Q: The target is a cyclic nucleotide-binding domain-containing protein from Actinomycetota, with this sequence: MHMASTKSSVDHLRNIALFSECSSKELGLVVKNSSERVLKAGTIIMDQGQTGREAYVILEGSATVKRNGKKIGTAKAGSVVGELSLLDHGPRTAAVIADTDVRLLVVSERALKGAIENIPAISRKLLKALATRVRELDRAHYG

The starting design is a 63-residue minibinder: ETAEDYADEIIEAAGRGDESYFKIADSVLYILKFAFPEKDLEKYQEKFEKAYEEYEKKKKEKQ

Modelled complex:
């Protein structure tokens, strides 16, 4: 039996751009409000074009990321997929398919909402992370 | 910088016409509505709607 520690899950969440400004205490609350899911190899974790309200941290195993049927990458333990869909509610831009049996931390919109309700300052940090993303896009597009 | 400063920056970027900017801006309205339910968000909603109209206009011009 394997149990992911709150500290380990917090470290994985911290590597997500959206949560980069959040403290360990704040991320611990997100983890506490999250759940775990185990899926068999071959399971579609996310399908391209579907609307999602969950992000997934891969705790164990690996998955293939595909866009328009073509492999564009691999998500390994420690990777996060689907994080932007937590907020924009738009369609998934890629499919994610388990290569092995996977254990996931499921970070839902509800988990994020619960964390913000307990520590309202999280919202400013999320906005800062999003603004940072805009600035990164500006550098990539306009130099 | 305040939460409002960040929100202003992000919503203004939505008018740049790239889908990535607009998706980020859409997230701002969600955060503001949830985190500050009593705040008057009319100015942000108006800015977002204007940016959305510009995004849709540019998207149609590419089709």
């Amino acid at each position: 039996m394997h149990m992911a520690s709150t500290k380990s899950s917090v470290d994985h969440l911290r590597n997500i751009a959206l949560f980069s400004e959040c403290s360990s205490k704040e991320l611990g609350l997100v983890v506490k409000n999250s759940s775990e899911r185990v899926l068999k190899a071959g399971t579609i974790i996310m399908d391209q074009g579907q609307t999602g309200r969950e992000a997934y941290v891969i705790l164990e195993g690996s998955a293939t990321v595909k866009r328009n049927g073509k492999k564009i990458g691999t998500a390994k333990a420690g990777s996060v997929v689907g994080e932007l869909s937590l907020l924009d509610h738009g369609p998934r831009t890629a499919a994610v398919i388990a290569d092995t049996d996977v254990r996931l931390l499921v970070v839902s919109e509800r988990a994020l909402k619960g964390a913000i309700e307990n520590i309202p300052a999280i919202s400013r940090k999320l906005l800062k992370a999003l603004a940072t993303r805009v600035r990164e896009l500006d550098r990539a597009h306009y130099g | 910088e305040t939460a409002e400063d960040y929100a202003d920056e992000i919503i203004e970027a939505a008018g740049r016409g790239d889908e990535s900017y607009f998706k980020i801006a859409d997230s701002v309205l969600y955060i503001l509505k949830f985190a500050f339910p009593e705040k008057d968000l009319e100015k942000y909603q108006e800015k977002f709607e204007k940016a959305y109209e510009e995004y849709e206009k540019k998207k149609k011009e590419k089709q």

How does it sit on the target?

A: Its first two helices form most of the interface. Binder Tyr6, Ile10, Ile24, Val28 and Ile31 cover a hydrophobic patch that includes target Leu127, Leu130 and Val134. Binder Glu1 and Glu9 pair with target Arg135, and binder Arg16 with target Asp138. Throughout, residues numbered above 63 are the target's, and the others named are the binder's. All structures and outcomes here are computed predictions, not laboratory measurements.

Q: Taking that design as the reference, what does D26K in helix 2 do?

A: Predicted binding is stronger, so this candidate becomes the reference. Asp26 only grazes target Asp88, whereas Lys26 rests against it. Replacing a like charge with an opposite one probably helps.

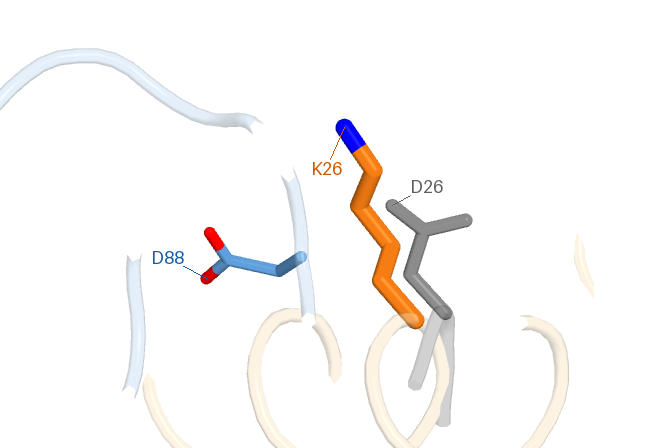
D26K beside target Asp88, with the old side chain gray, the new one orange and target residues blue. In every panel, a dashed line is a polar contact in that particular model; the text counts only contacts that most of the models share.

Q: What about E1Q+E46K?

A: The pair strengthens predicted binding and is carried forward. At the binder's N-terminus, a salt bridge to target Arg135 becomes a hydrogen bond, while position 46 in helix 3 has no lasting target contact either way. Lys26 gains a hydrogen bond to the target's Asp88 backbone. These contacts don't clearly explain the gain or single out either mutation.

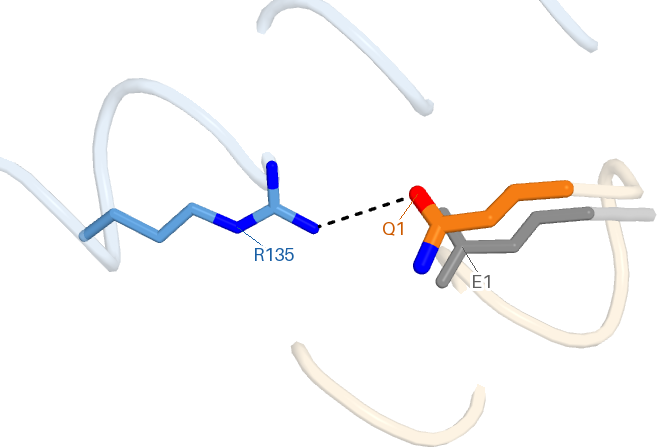
E1Q near target Arg135.

Q: How does V28W in helix 2 fare?

A: Predicted binding is weaker, so Val28 stays. Tryptophan keeps valine's contact with target Leu127 and adds Leu130, but binder Ala3 and Tyr6 lose target Arg124. The bulky ring may nudge helix 1 out of place.

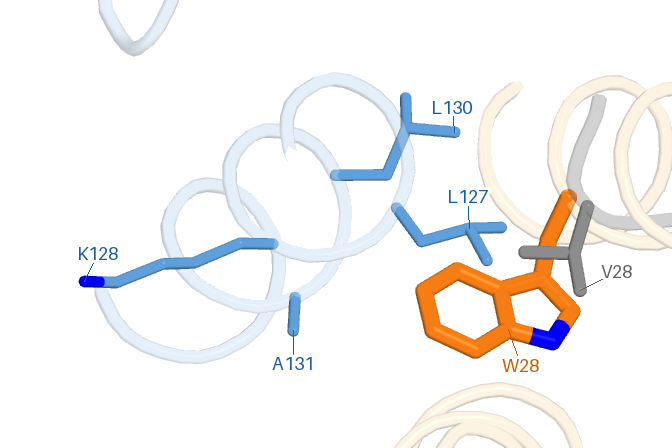
V28W with target Leu127, Lys128, Leu130 and Ala131.

Q: And R16Q, in the loop after helix 1?

A: This candidate is predicted to bind more weakly and is set aside. Arginine's salt bridge to target Asp138 disappears, and glutamine merely brushes Tyr142. It seems to give up an interaction without supplying a replacement.

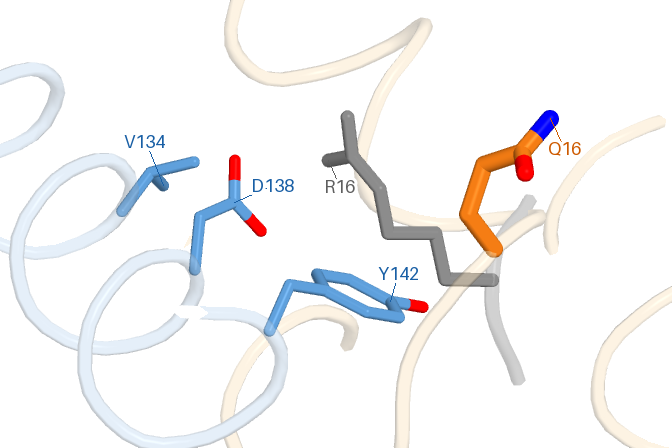
R16Q near target Val134, Asp138 and Tyr142.

Q: What happens with T2Q+E9D+S20L?

A: Predicted binding weakens, and the reference holds. Leu20 in helix 2 adds target Arg67 and Thr93 to serine's contact with Leu137. However, the shorter Asp9 in helix 1 loses the Arg135 salt bridge, position 2 loses a faint touch on Arg124, and Lys26 leaves Asp88. The losses may outweigh the gains, though no mutation is isolated.

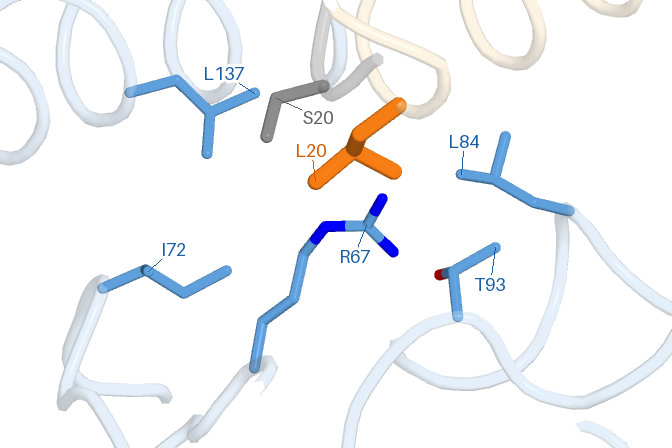
S20L with target Arg67, Thr93 and Leu137.

Q: Does K23R in helix 2 change anything?

A: Yes, predicted binding is stronger, and Arg23 joins the reference. Lysine hardly reaches target Asp88 and Thr93. Arginine forms a salt bridge with Asp88, lies against Gly90, and hydrogen-bonds to Ser85 and the Pro91 backbone. Since the charge is unchanged, the likely advantage is its broad guanidinium group, which can engage several partners at once.

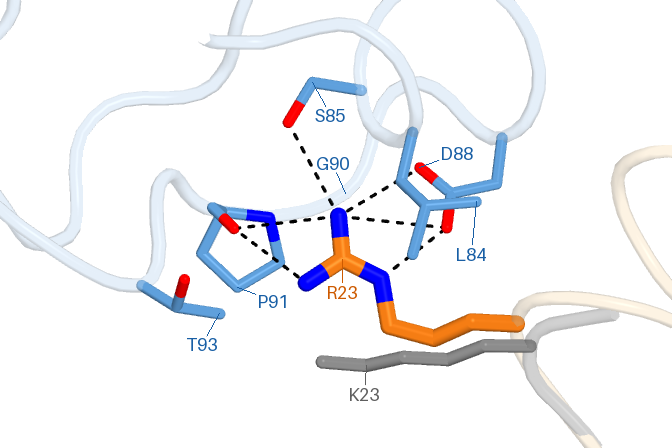
K23R among target Ser85, Asp88, Gly90 and Pro91.

Q: What about F34L, further along that helix?

A: Predicted binding is about the same, so the reference keeps Phe34. Both side chains contact target Lys113, with leucine trading Glu117 for Ile116. An aromatic ring appears unnecessary here.

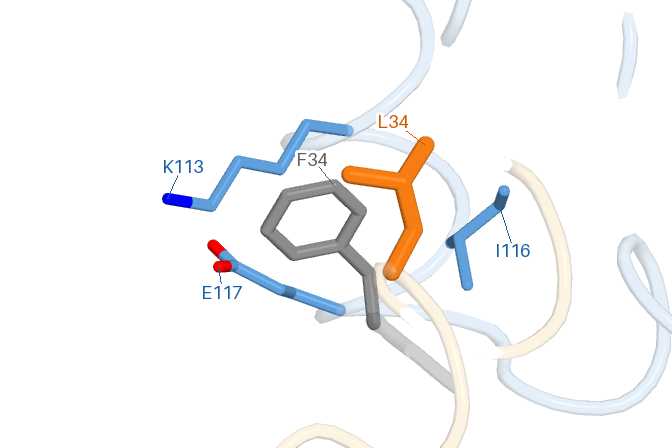
F34L beside target Lys113, Ile116 and Glu117.

Q: And Y21L, early in helix 2?

A: It weakens predicted binding and is dropped. Leucine still meets target Val134 and Leu137, but loses tyrosine's contact with His141 and its hydrogen bonds to Asp138. Binder Ser20 also leaves target Leu137. Tyrosine's reach and hydroxyl may both matter in this reference.

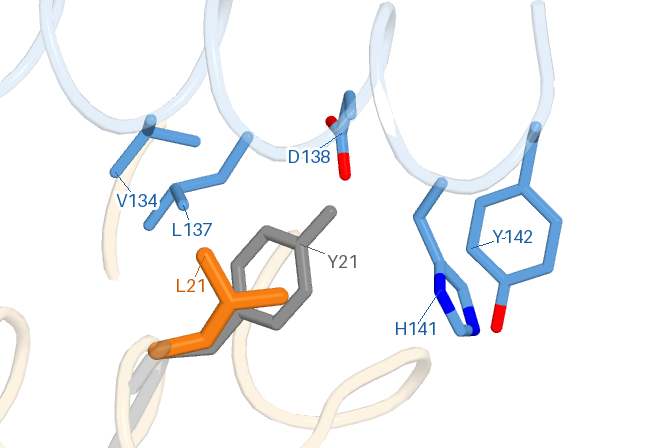
Y21L with target Val134, Leu137, Asp138 and His141.

Q: How does A13L+A35I do?

A: Weaker binding is predicted, so both alanines stay. Leu13 in helix 1 and Ile35 in helix 2 firm up marginal contacts with target Val134 and Ser123, respectively. Yet Ile10 loses Val134, and Ala3 and Tyr6 lose Arg124, suggesting that the added bulk displaces existing packing.

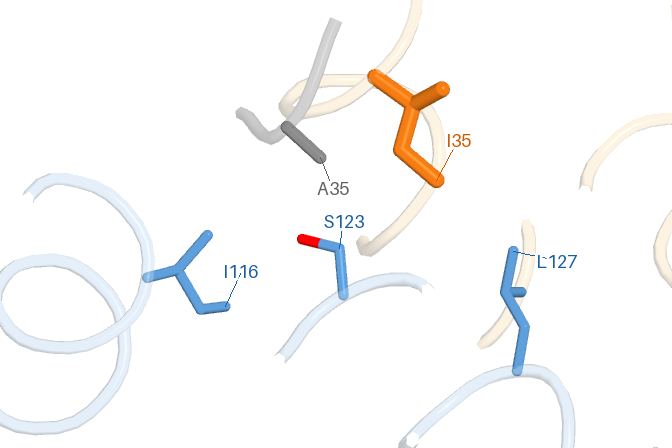
A35I near target Ile116, Ser123 and Leu127.

Q: What comes of E9S+D18R+L32I?

A: Predicted binding is weaker, and none is kept. Ser9 gives up the salt bridge to target Arg135. In the loop, Arg18 replaces a hydrogen bond to His141 with packing and bonds to Tyr142, while Ile32 in helix 2 loses a glancing contact with Leu127. The missing salt bridge is a plausible cause, but it isn't isolated.

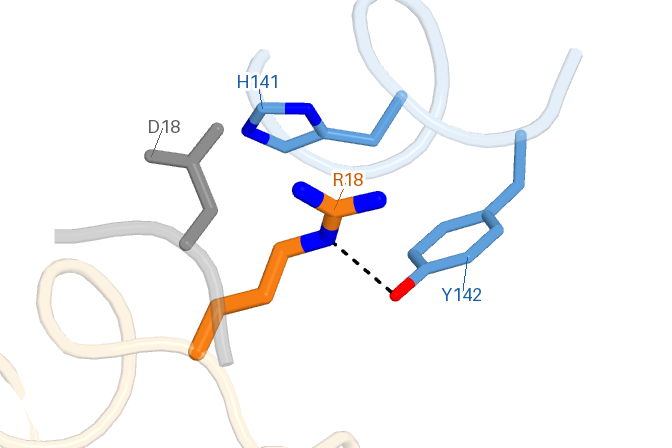
D18R beside target His141 and Tyr142.

Q: And R16I+S20E+F34L?

A: This candidate has stronger predicted binding and becomes the reference. Ile16 exchanges the Asp138 salt bridge for packing against target Leu137, Asp138 and His141. Glu20 keeps Leu137 and adds a salt bridge to Arg133, while Leu34 keeps Lys113 but loses Glu117. Tyr21 loses its hydrogen bonds to Asp138. Since F34L alone makes little difference, the gain probably involves one or both of the other mutations.

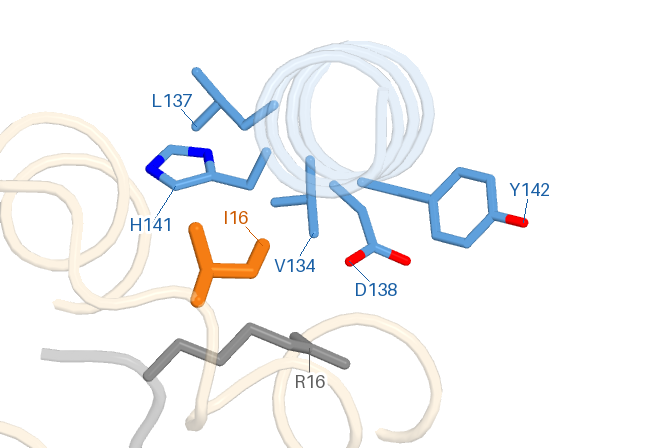
R16I with target Leu137, Asp138 and His141.

Q: What does E9Q+S27W do?

A: Predicted binding is much weaker, leaving the reference unchanged. Gln9 reduces the Arg135 salt bridge to a hydrogen bond. In helix 2, Ser27 contacts just target Leu87, whereas tryptophan also reaches Glu83, Leu84, Leu112 and Leu130. Binder Tyr30 loses target His89 and its hydrogen bond to Glu109, so crowding may compound the lost charge.

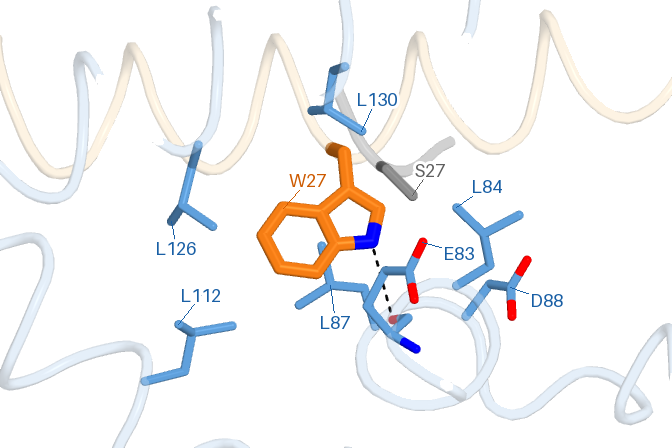
S27W among target Glu83, Leu84, Leu87, Leu112 and Leu130.

Q: How about D18L+K26M?

A: The pair greatly weakens predicted binding and is discarded. Position 18 still meets target His141, and position 26 still meets Asp88, but methionine cannot complement that acid's charge. Ile16 also loses Leu137 and Asp138. Lost attraction and a shifted loop could both contribute.

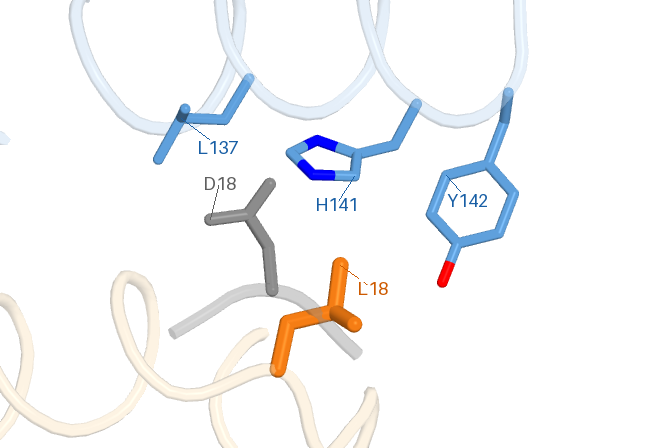
D18L near target Leu137, His141 and Tyr142.

Q: What happens with A3M+Y6D in helix 1?

A: Binding is predicted to be far weaker, so neither stays. Met3 adds target Leu127 to its Arg124 contact. Asp6 gains a salt bridge to Arg135 but abandons tyrosine's contacts with Arg124, Leu127 and Lys128. A small charged group is probably a poor substitute for a ring covering that surface, though the mutations aren't separated.

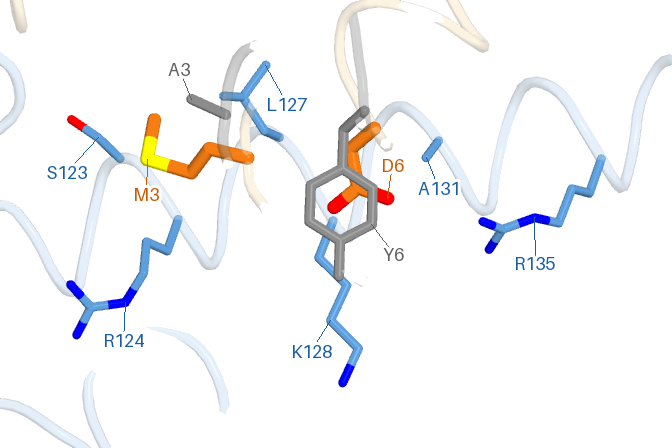
A3M+Y6D with target Arg124, Leu127, Lys128, Ala131 and Arg135.

Q: And D18P+Y21Q?

A: The reference stands, as predicted binding is weaker. Pro18 loses target His141, while Gln21 keeps Val134 and adds Leu137 and a hydrogen bond to Asp138. Neighboring Ile16 and Glu20 both lose packing. Either proline's rigid backbone or the missing ring might reshape this corner.

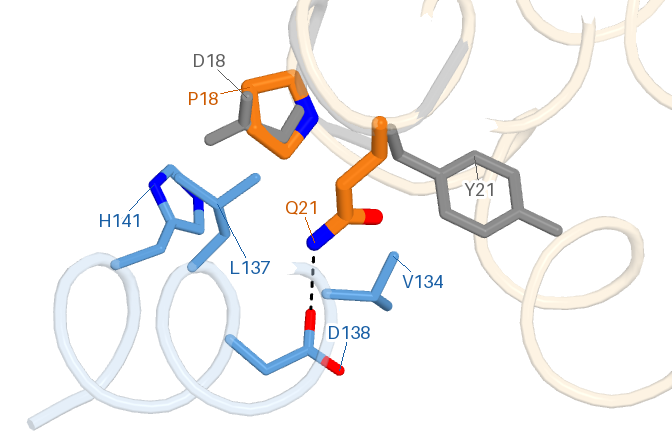
D18P+Y21Q beside target Val134, Leu137, Asp138 and His141.

Q: What does I16L do in the loop?

A: It gives weaker predicted binding, so Ile16 remains. Leucine retains target Asp138 and His141 but misses Leu137, and binder Tyr30 loses target Glu109. The side chains are the same size, which suggests that isoleucine's branching fits better.

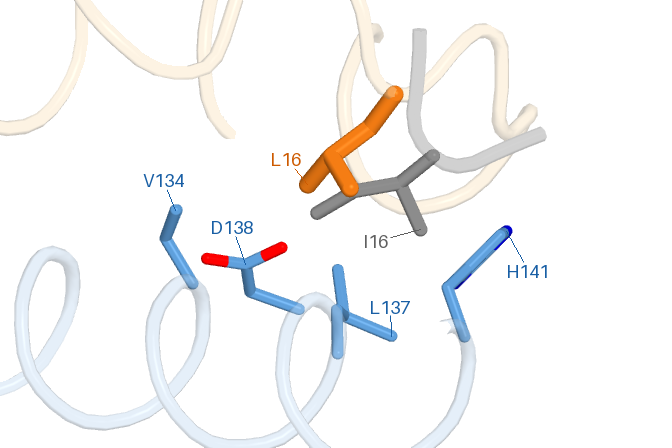
I16L with target Leu137, Asp138 and His141.

Q: How does E20Q fare?

A: Predicted binding weakens, and Glu20 is retained. Glutamine still touches target Leu137 but offers Arg133 a hydrogen bond in place of a salt bridge. Tyr21 regains its bonds to Asp138 as Ile16 loses packing. With shape nearly unchanged, the negative charge appears to matter.

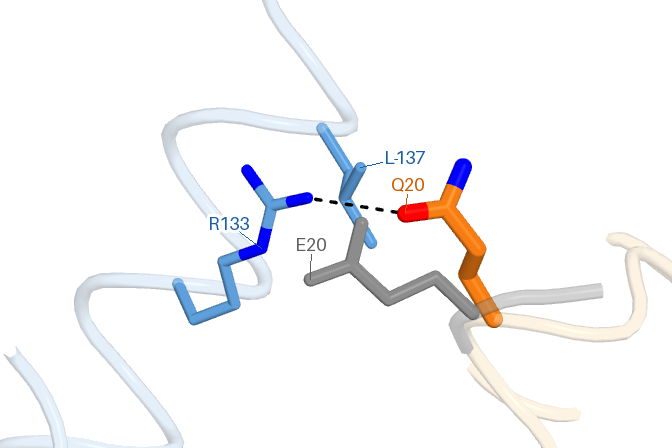
E20Q beside target Arg133 and Leu137.

Q: What about E9H+I10M in helix 1?

A: Far weaker binding is predicted, and both are dropped. His9 loses the salt bridge to target Arg135, and Met10 keeps none of isoleucine's contacts with Leu130, Ala131 and Val134. Ala3 and Tyr6 lose contacts too, suggesting that the pair loosens the helix's fit.

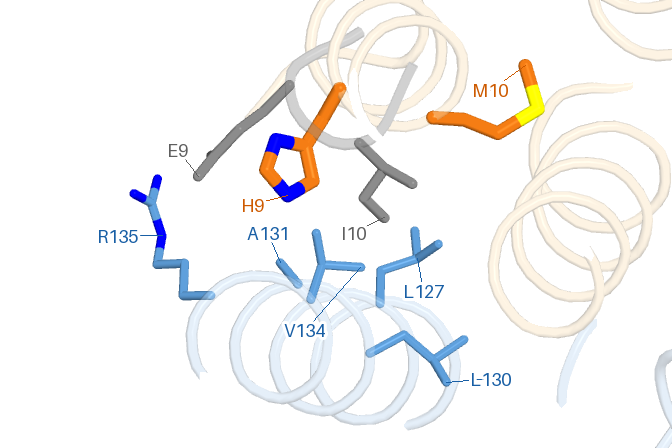
E9H+I10M with target Leu130, Ala131, Val134 and Arg135.

Q: And I10Y+S27I?

A: Predicted binding is much weaker, so the reference holds. Tyr10 keeps isoleucine's partners and hydrogen-bonds to the target backbone at Leu127 and Ala131. Ile27 adds Leu84 and Asp88 to Leu87. Yet Ala3 and Tyr6 lose Arg124, and Tyr6 loses Lys128. One or both larger side chains may wedge the surfaces apart.

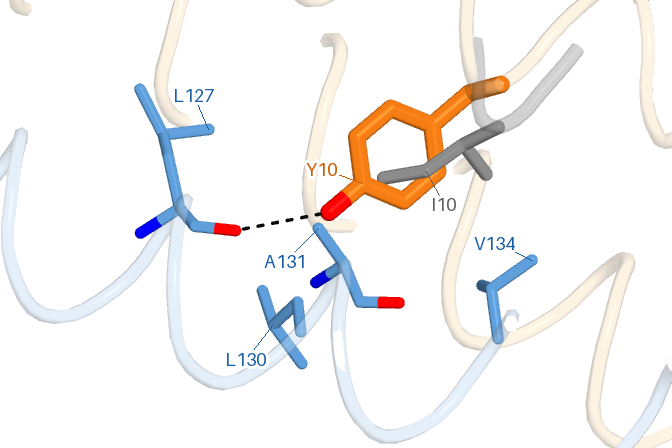
I10Y among target Leu127, Leu130, Ala131 and Val134.

Q: Which design is best overall?

A: The one carrying E1Q+R16I+S20E+K23R+D26K+F34L+E46K. Its predicted binding is far stronger than the starting design's, and its interface is modelled with confidence.

Its sequence is: QTAEDYADEIIEAAGIGDEEYFRIAKSVLYILKLAFPEKDLEKYQKKFEKAYEEYEKKKKEKQ

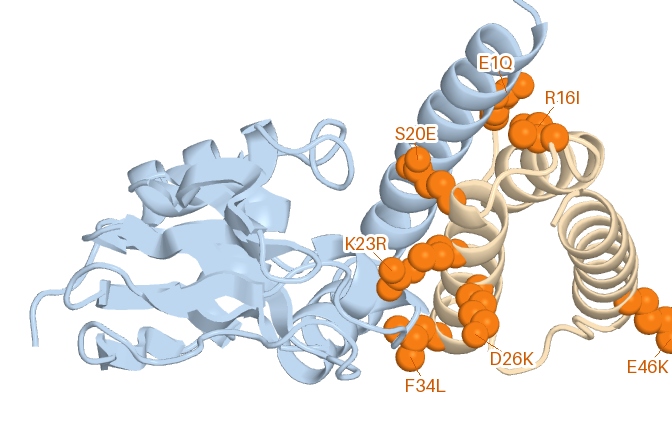
The final complex, with the target pale blue, the binder pale orange and side chains that differ from the start as orange spheres.

Q: What does this target want from a binder?

A: The predictions favor a closely fitted hydrophobic center, with binder Tyr6, Ile10, Ile24, Val28 and Ile31 covering the target around Leu127, Leu130 and Val134. Beside it, they favor isoleucine at 16, against target Leu137 and His141, and tyrosine at 21. Position 34 accepts phenylalanine or leucine.

Around that center, they favor complementary charges: Arg23 and Lys26 at target Asp88, Glu20 at Arg133, and probably Glu9 at Arg135, although position 9 never changes alone.

They disfavor removing those charges or putting tryptophan at 28. Combined mutations also caution against losing Tyr6 or Asp18, replacing Ile10, or enlarging positions 13, 27 and 35. Extra contacts from a bigger side chain often come at the expense of existing ones, especially where helix 1 meets target Arg124.